Engineer: The target is a BEN domain-containing protein from Allacma fusca.

Target sequence: MTIFARNLFRRVFSSEDISGHSLTGRRSTSLQNHVPLPSVDPLKRDAVIEFCLKTHGYEISASSSKKFLRKRKSAKTSIIKSLSDYIREENSKLKAF

Starting binder: SDELDREMDRLFDEFFGGPLKRLYSPEERRELRREARRMRRALRREGRRRGLPAREALELYGDELAGAAILEAFRKWLEERRRRQ

The two are predicted to dock like this:
């Protein structure tokens, strides 16, 4: 699932789209300055995440149970973490060069 | 060679028998397989021109096939979602 998400994300978002950006725009606790980077396009980001959830069987329906919704939330959290890590990795490569 | 061709067909089946299976009709999957075979021939020609080992050419094929299929499915899903709104 997370490999799928990174594969799609890197084809939807260019190096220019991610350079100097973060996935969510939220404050990083590991940064000294505490100035959050601007988020990537949130509409495109959320569409990528929802598509990844759908293709892996996590699409919400009227019959979705509470157990299913908890599993979906966990899967979504894993996708978000993986994409945030991907952006940081790619920004590190751009900075080193 | 025949071993590389079998591996490439197996990669196609993994992508279109797995998470992408539900996004394409049987007719669309047949067309995508034809396109994948054209792409495989083009990548093999490019690999021979560059002198790439057969294993590296296979990795390029898998990456290009997966990415093209995923992106196309995503764009198609976005269009369908927009029309329903």

Analyst: All structures and outcomes here are computed predictions, not laboratory measurements.

Engineer: The starting binder has no reliable pose, so the contacts of its F15, in helix 1, are unknown. Does F15->N help or harm predicted binding?

Analyst: Neither, really. The asparagine makes no consistent contact with the target, and the starting design remains the running best.

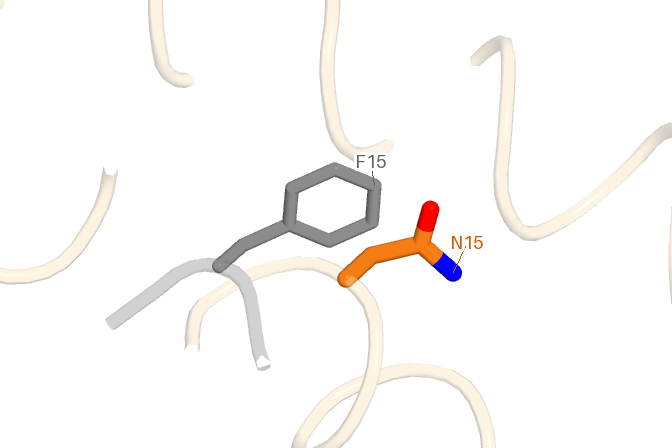
F15->N, with the old side chain gray and the new one orange; target residues, blue in these close-ups, are too distant to appear. Throughout, dashed lines are the polar contacts of just the one model drawn; the description keeps to bonds found in a majority of the models.

Engineer: W77, in binder helix 4, also has no known partner. Would W77->R be a step backward?

Analyst: Yes, predicted binding worsens. There is still no dependable pose to show why, and the change is dropped.

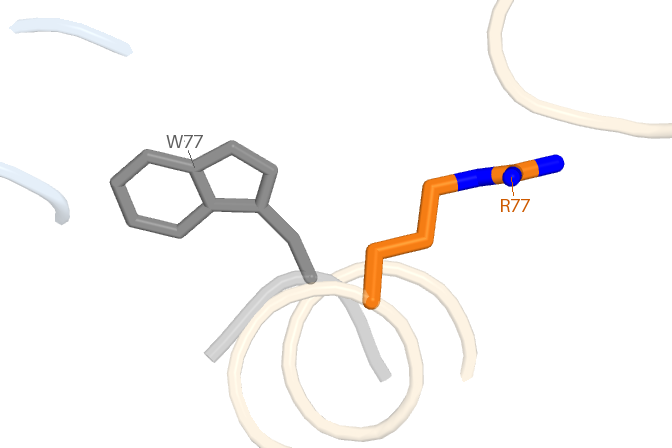
W77->R, with the old binder overlaid on the new pose and no target residue nearby.

Engineer: Does A66->P, at a binder loop position whose contacts are likewise unknown, reduce affinity?

Analyst: No, predicted affinity increases, making this the running best. The proline has no lasting target contact, but it restricts the backbone and may hold the loop in a useful shape.

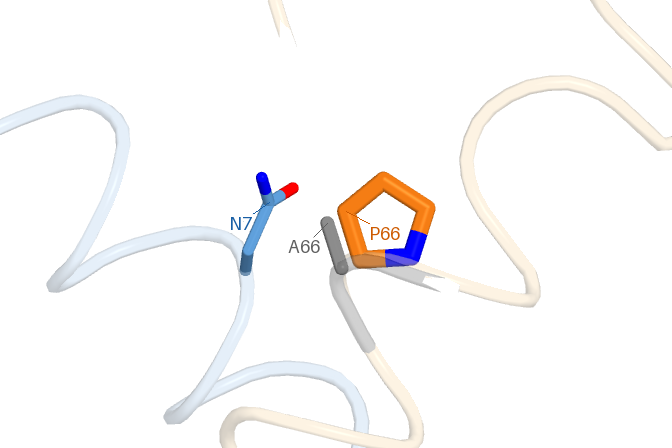
A66->P, shown with target N7.

Engineer: With P66 in place, L60 in binder helix 3 makes no regular target contact. Could L60->K boost binding?

Analyst: No, it is expected to reduce binding, and the pose becomes uncertain. Perhaps the leucine supports the binder's own fold in a way a charged lysine cannot.

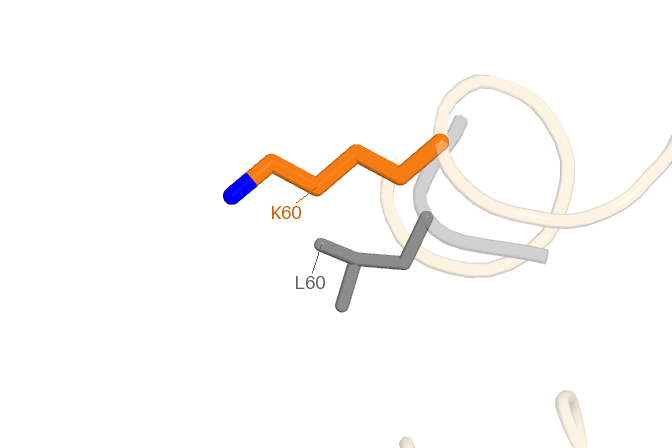
L60->K, with no target residue close enough to draw.

Engineer: Binder Y24, in a loop, has no persistent target partner either. Tell me plainly whether Y24->F helps or harms.

Analyst: It harms predicted binding greatly, leaving no reliable pose. Only a hydroxyl is removed, which might matter within the binder, but the target contacts don't explain the loss.

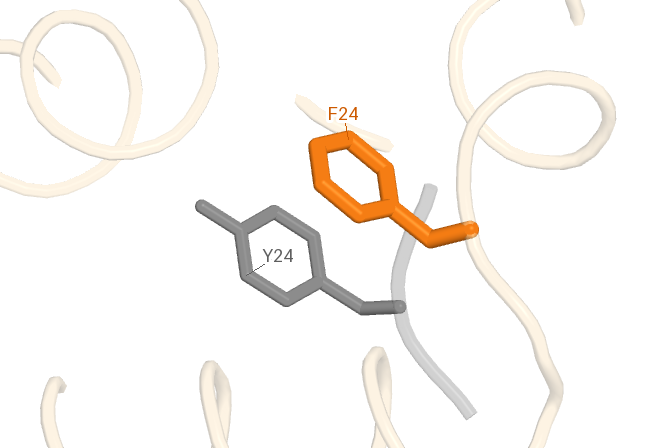
Y24->F, with no target residue in range.

Engineer: E64, in binder helix 3, forms a salt bridge with target R11. Would E64->R be a step backward?

Analyst: No, it is a large predicted step forward, and joins P66 in the running best. R64 itself holds no steady contact, but the interface rearranges. Binder L11 now rests against target I3, and binder E14 hydrogen-bonds to target H56 and the backbone of M1. Binder P19 and L23 lose their packing against target H56 and F51 respectively, and binder D63 loses its backbone hydrogen bond to target R11. The old salt bridge may have favored a poorer arrangement.

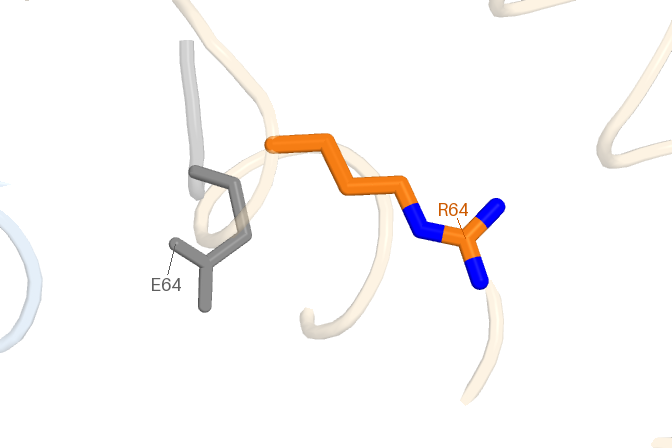
E64->R, with the old binder overlaid on the new pose and no target residue nearby.

Engineer: In this pose, binder W77 lies against target A47, E50, F51 and K54. Does W77->F reduce affinity?

Analyst: Yes, predicted affinity falls sharply, and the pose is no longer trustworthy. Phenylalanine is aromatic too, but probably too small to span that stretch of target helix. Arginine also fared worse earlier, consistent with a preference for tryptophan's broad ring.

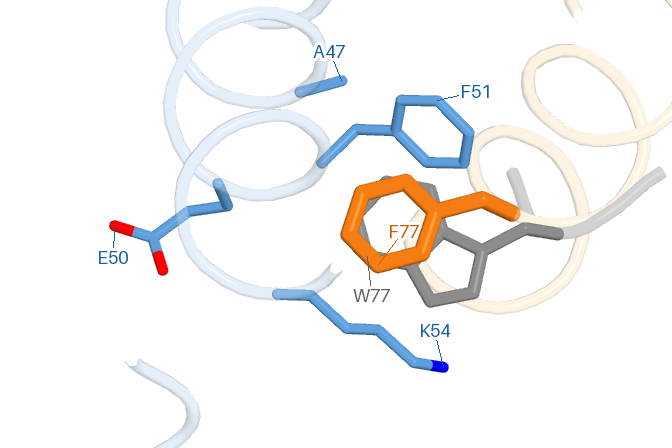
W77->F, shown with target A47, E50, F51 and K54.

Engineer: L58, in binder helix 3, sits against target I3. Could L58->M boost binding?

Analyst: No, modelled binding is much weaker. The methionine doesn't keep that contact. Binder I70 gains packing against target L8, but binder L11 leaves target I3, and binder E14 loses its hydrogen bonds to target M1 and H56. Branched leucine may brace this end of the interface better than flexible methionine.

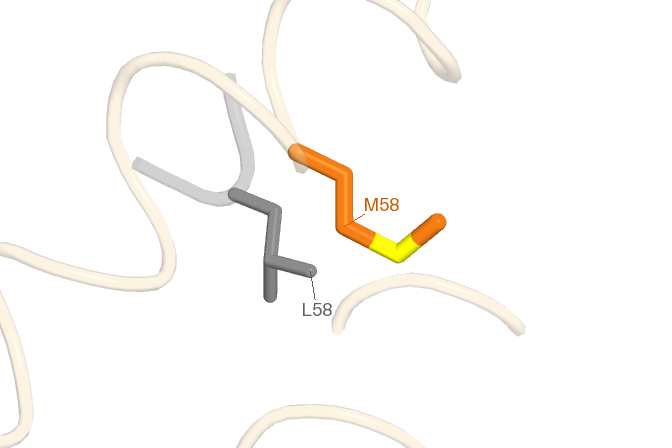
L58->M, with the old binder overlaid on the new pose and no target residue nearby.

Engineer: Binder F15 now nestles against target F4 and N7. Does F15->N help or harm in this setting?

Analyst: It badly harms predicted binding, and no convincing pose remains. A small polar amide probably cannot replace the ring against target F4. The same change may have looked neutral earlier because there was no settled interface to lose.

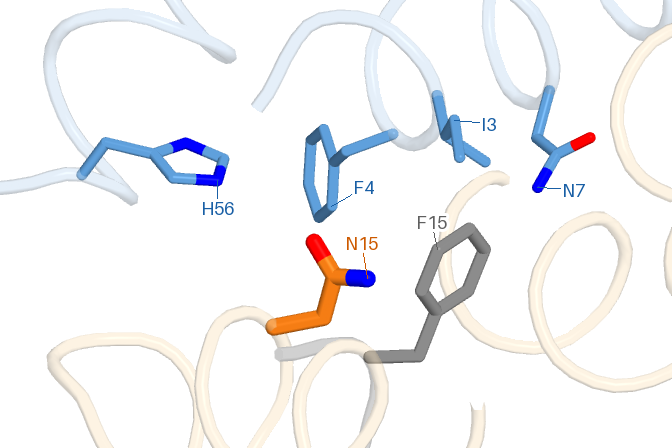
F15->N, shown with target I3, F4, N7 and H56.

Engineer: Binder L60 still has no regular target contact. Would L60->K be a step backward from the present running best?

Analyst: Yes, predicted binding worsens greatly, and the placement becomes unreliable. Lysine loses in both settings, which fits a structural role for leucine, though the contacts cannot establish one.

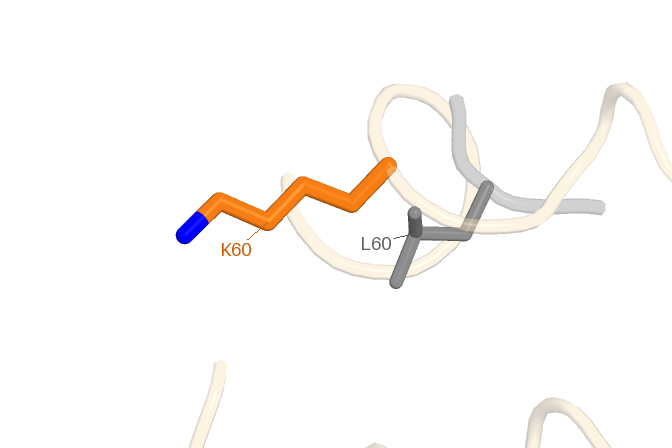
L60->K, overlaid on the earlier pose, with no target residue in range.

Engineer: L11, in binder helix 1, touches target I3. Does L11->F reduce affinity?

Analyst: Yes, computed affinity drops steeply, with no dependable pose. The side chain stays hydrophobic, so the likely problem is fitting a larger, rigid ring where leucine sat.

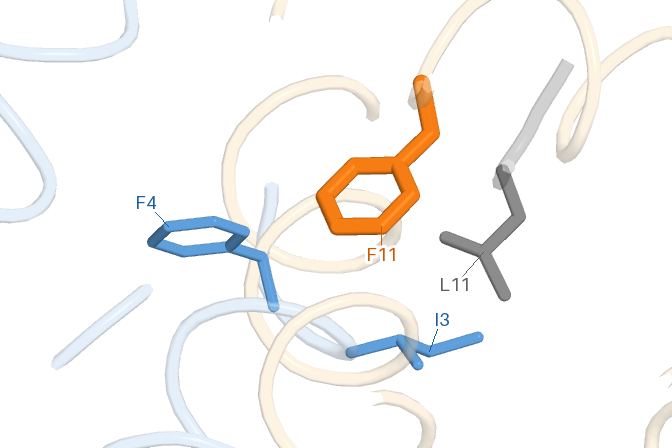
L11->F, overlaid on the earlier pose, with target I3 and F4.

Engineer: E14, in the same helix, leans against target H56 and hydrogen-bonds to both it and the M1 backbone. Could E14->I boost binding?

Analyst: No, it is predicted to weaken binding greatly, and the pose is left in doubt. Isoleucine's side chain cannot hydrogen-bond, which probably costs the binder an anchor.

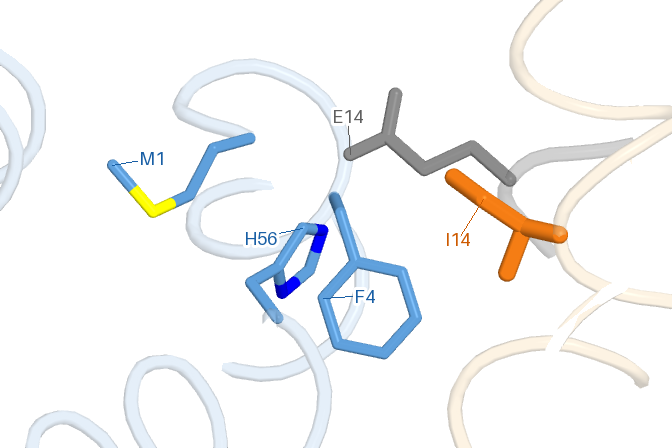
E14->I, overlaid on the earlier pose, with target M1, F4 and H56.

Engineer: Tryptophan would put a ring where that glutamate meets target M1 and H56. Does E14->W help or harm?

Analyst: It harms predicted binding severely, again without a credible pose. Both replacements remove the carboxylate, suggesting that this spot needs a hydrogen-bond acceptor more than hydrophobic bulk.

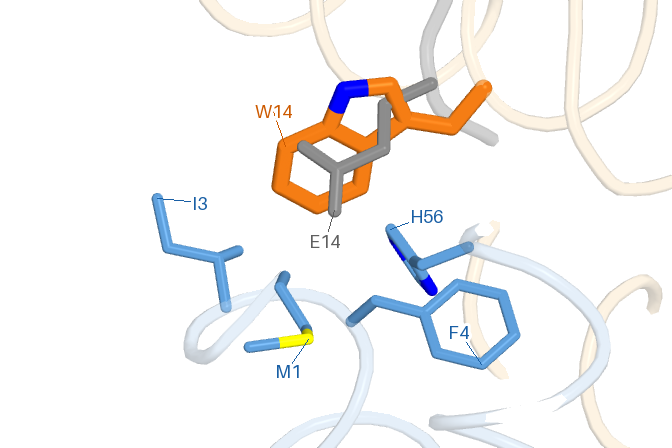
E14->W, shown with target M1, I3, F4 and H56.

Engineer: F74, in binder helix 4, fits among target L8, V12, A47, V48 and F51. Would F74->W be a step backward?

Analyst: Yes, a large one in the predictions, and the binder has no settled placement. Phenylalanine probably fills this hydrophobic pocket already, leaving too little room for tryptophan.

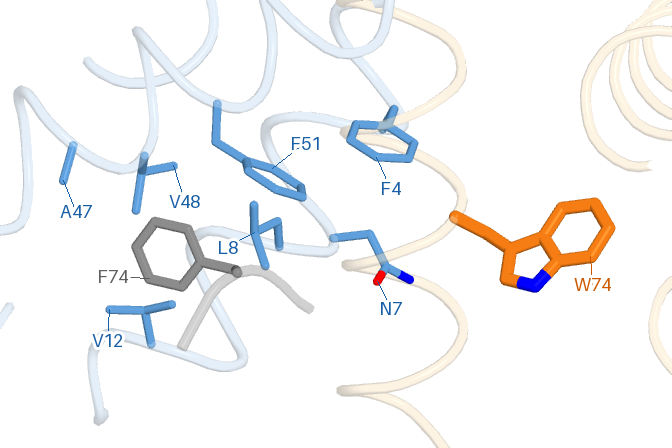
F74->W, overlaid on the earlier pose, with target F4, N7, L8, V12, A47, V48 and F51.

Engineer: Binder L20, in a loop, rests on target F4 and T55. Does L20->E reduce affinity?

Analyst: Yes, predicted affinity decreases sharply, and the pose becomes uncertain. Glutamate would swap hydrophobic packing for a charge beside an aromatic ring, where shedding water is probably costly.

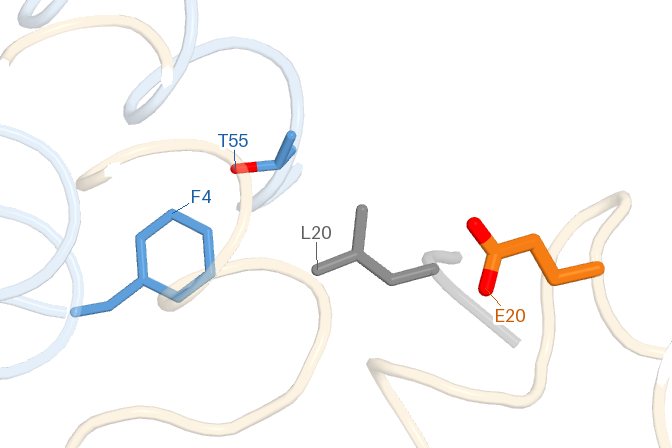
L20->E, overlaid on the earlier pose, with target F4 and T55.

Engineer: Its neighbor P19 only grazes target T55. Could P19->I boost binding?

Analyst: No, expected binding is far weaker, with no reliable pose. So light a contact hardly explains that. Proline may instead shape the loop that presents binder L20.

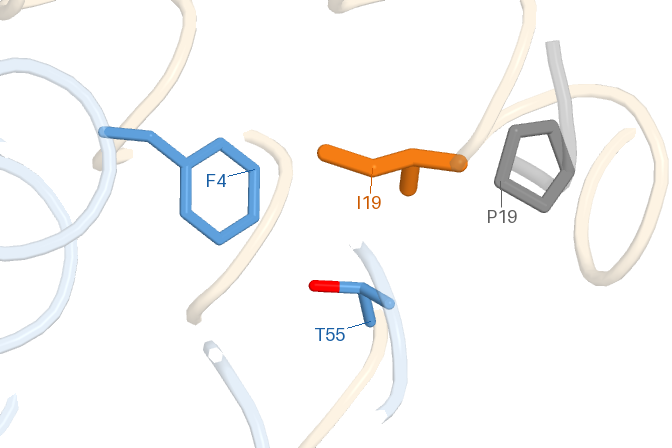
P19->I, overlaid on the earlier pose, with target F4 and T55.

Engineer: Binder G67, also in a loop, just brushes target R11. Tell me plainly whether G67->L helps or harms.

Analyst: It harms predicted binding greatly, and no clear pose emerges. Leucine may crowd the target, or the loop may need a backbone shape that glycine adopts more easily.

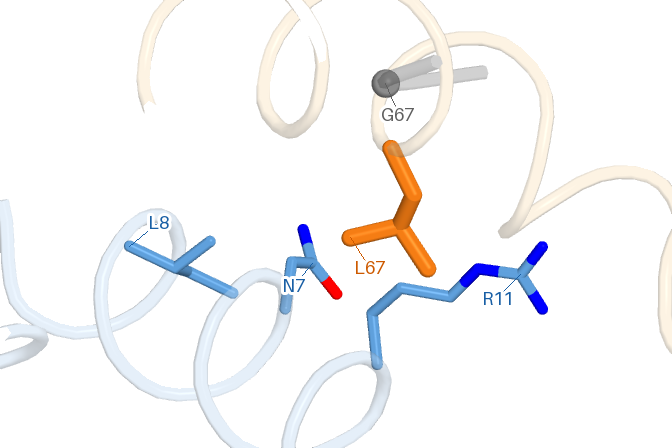
G67->L, shown with target N7, L8 and R11.

Engineer: Which design comes out best overall?

Analyst: The one carrying A66->P + E64->R. Its predicted binding is far better than at the start, and its modelled interface is confident, although neither new side chain steadily touches the target.

Final binder: SDELDREMDRLFDEFFGGPLKRLYSPEERRELRREARRMRRALRREGRRRGLPAREALELYGDRLPGAAILEAFRKWLEERRRRQ

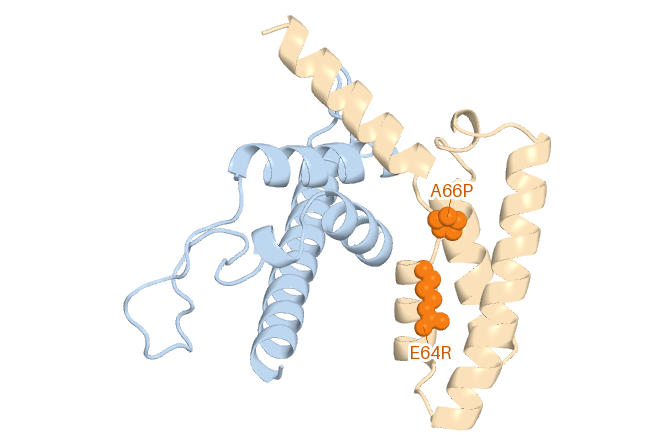
The whole final complex, with the target pale blue, the binder pale orange and the side chains that differ from the start as orange spheres.

Engineer: What does this target want from a binder?

Analyst: The predictions favor closely fitted hydrophobic side chains on its helices. Binder F74 occupies the pocket of target L8, V12, A47, V48 and F51, while the broader W77 covers target A47, E50, F51 and K54. Binder F15 and L20 meet target F4, and leucines at binder positions 11 and 58 suit target I3.

Among polar contacts, the predictions favor glutamate at binder position 14, facing target H56 and the M1 backbone. The model also shows salt bridges from binder D63 to target R10 and binder R81 to target E50. Backbone hydrogen bonds link binder G62 to target N7, and binder L65 to target N7 and R11. No variant changes those residues in the binder, so their importance is untested.

Engineer: And what should a design avoid?

Analyst: The predictions disfavor extra bulk at binder positions 11, 67 and 74, a smaller ring at 77, methionine at 58, polar replacements at 15 and 20, and hydrophobic ones at 14. They also favor keeping binder P19, Y24, L60, R64 and P66, which touch the target little or not at all but may shape the binder or its pose.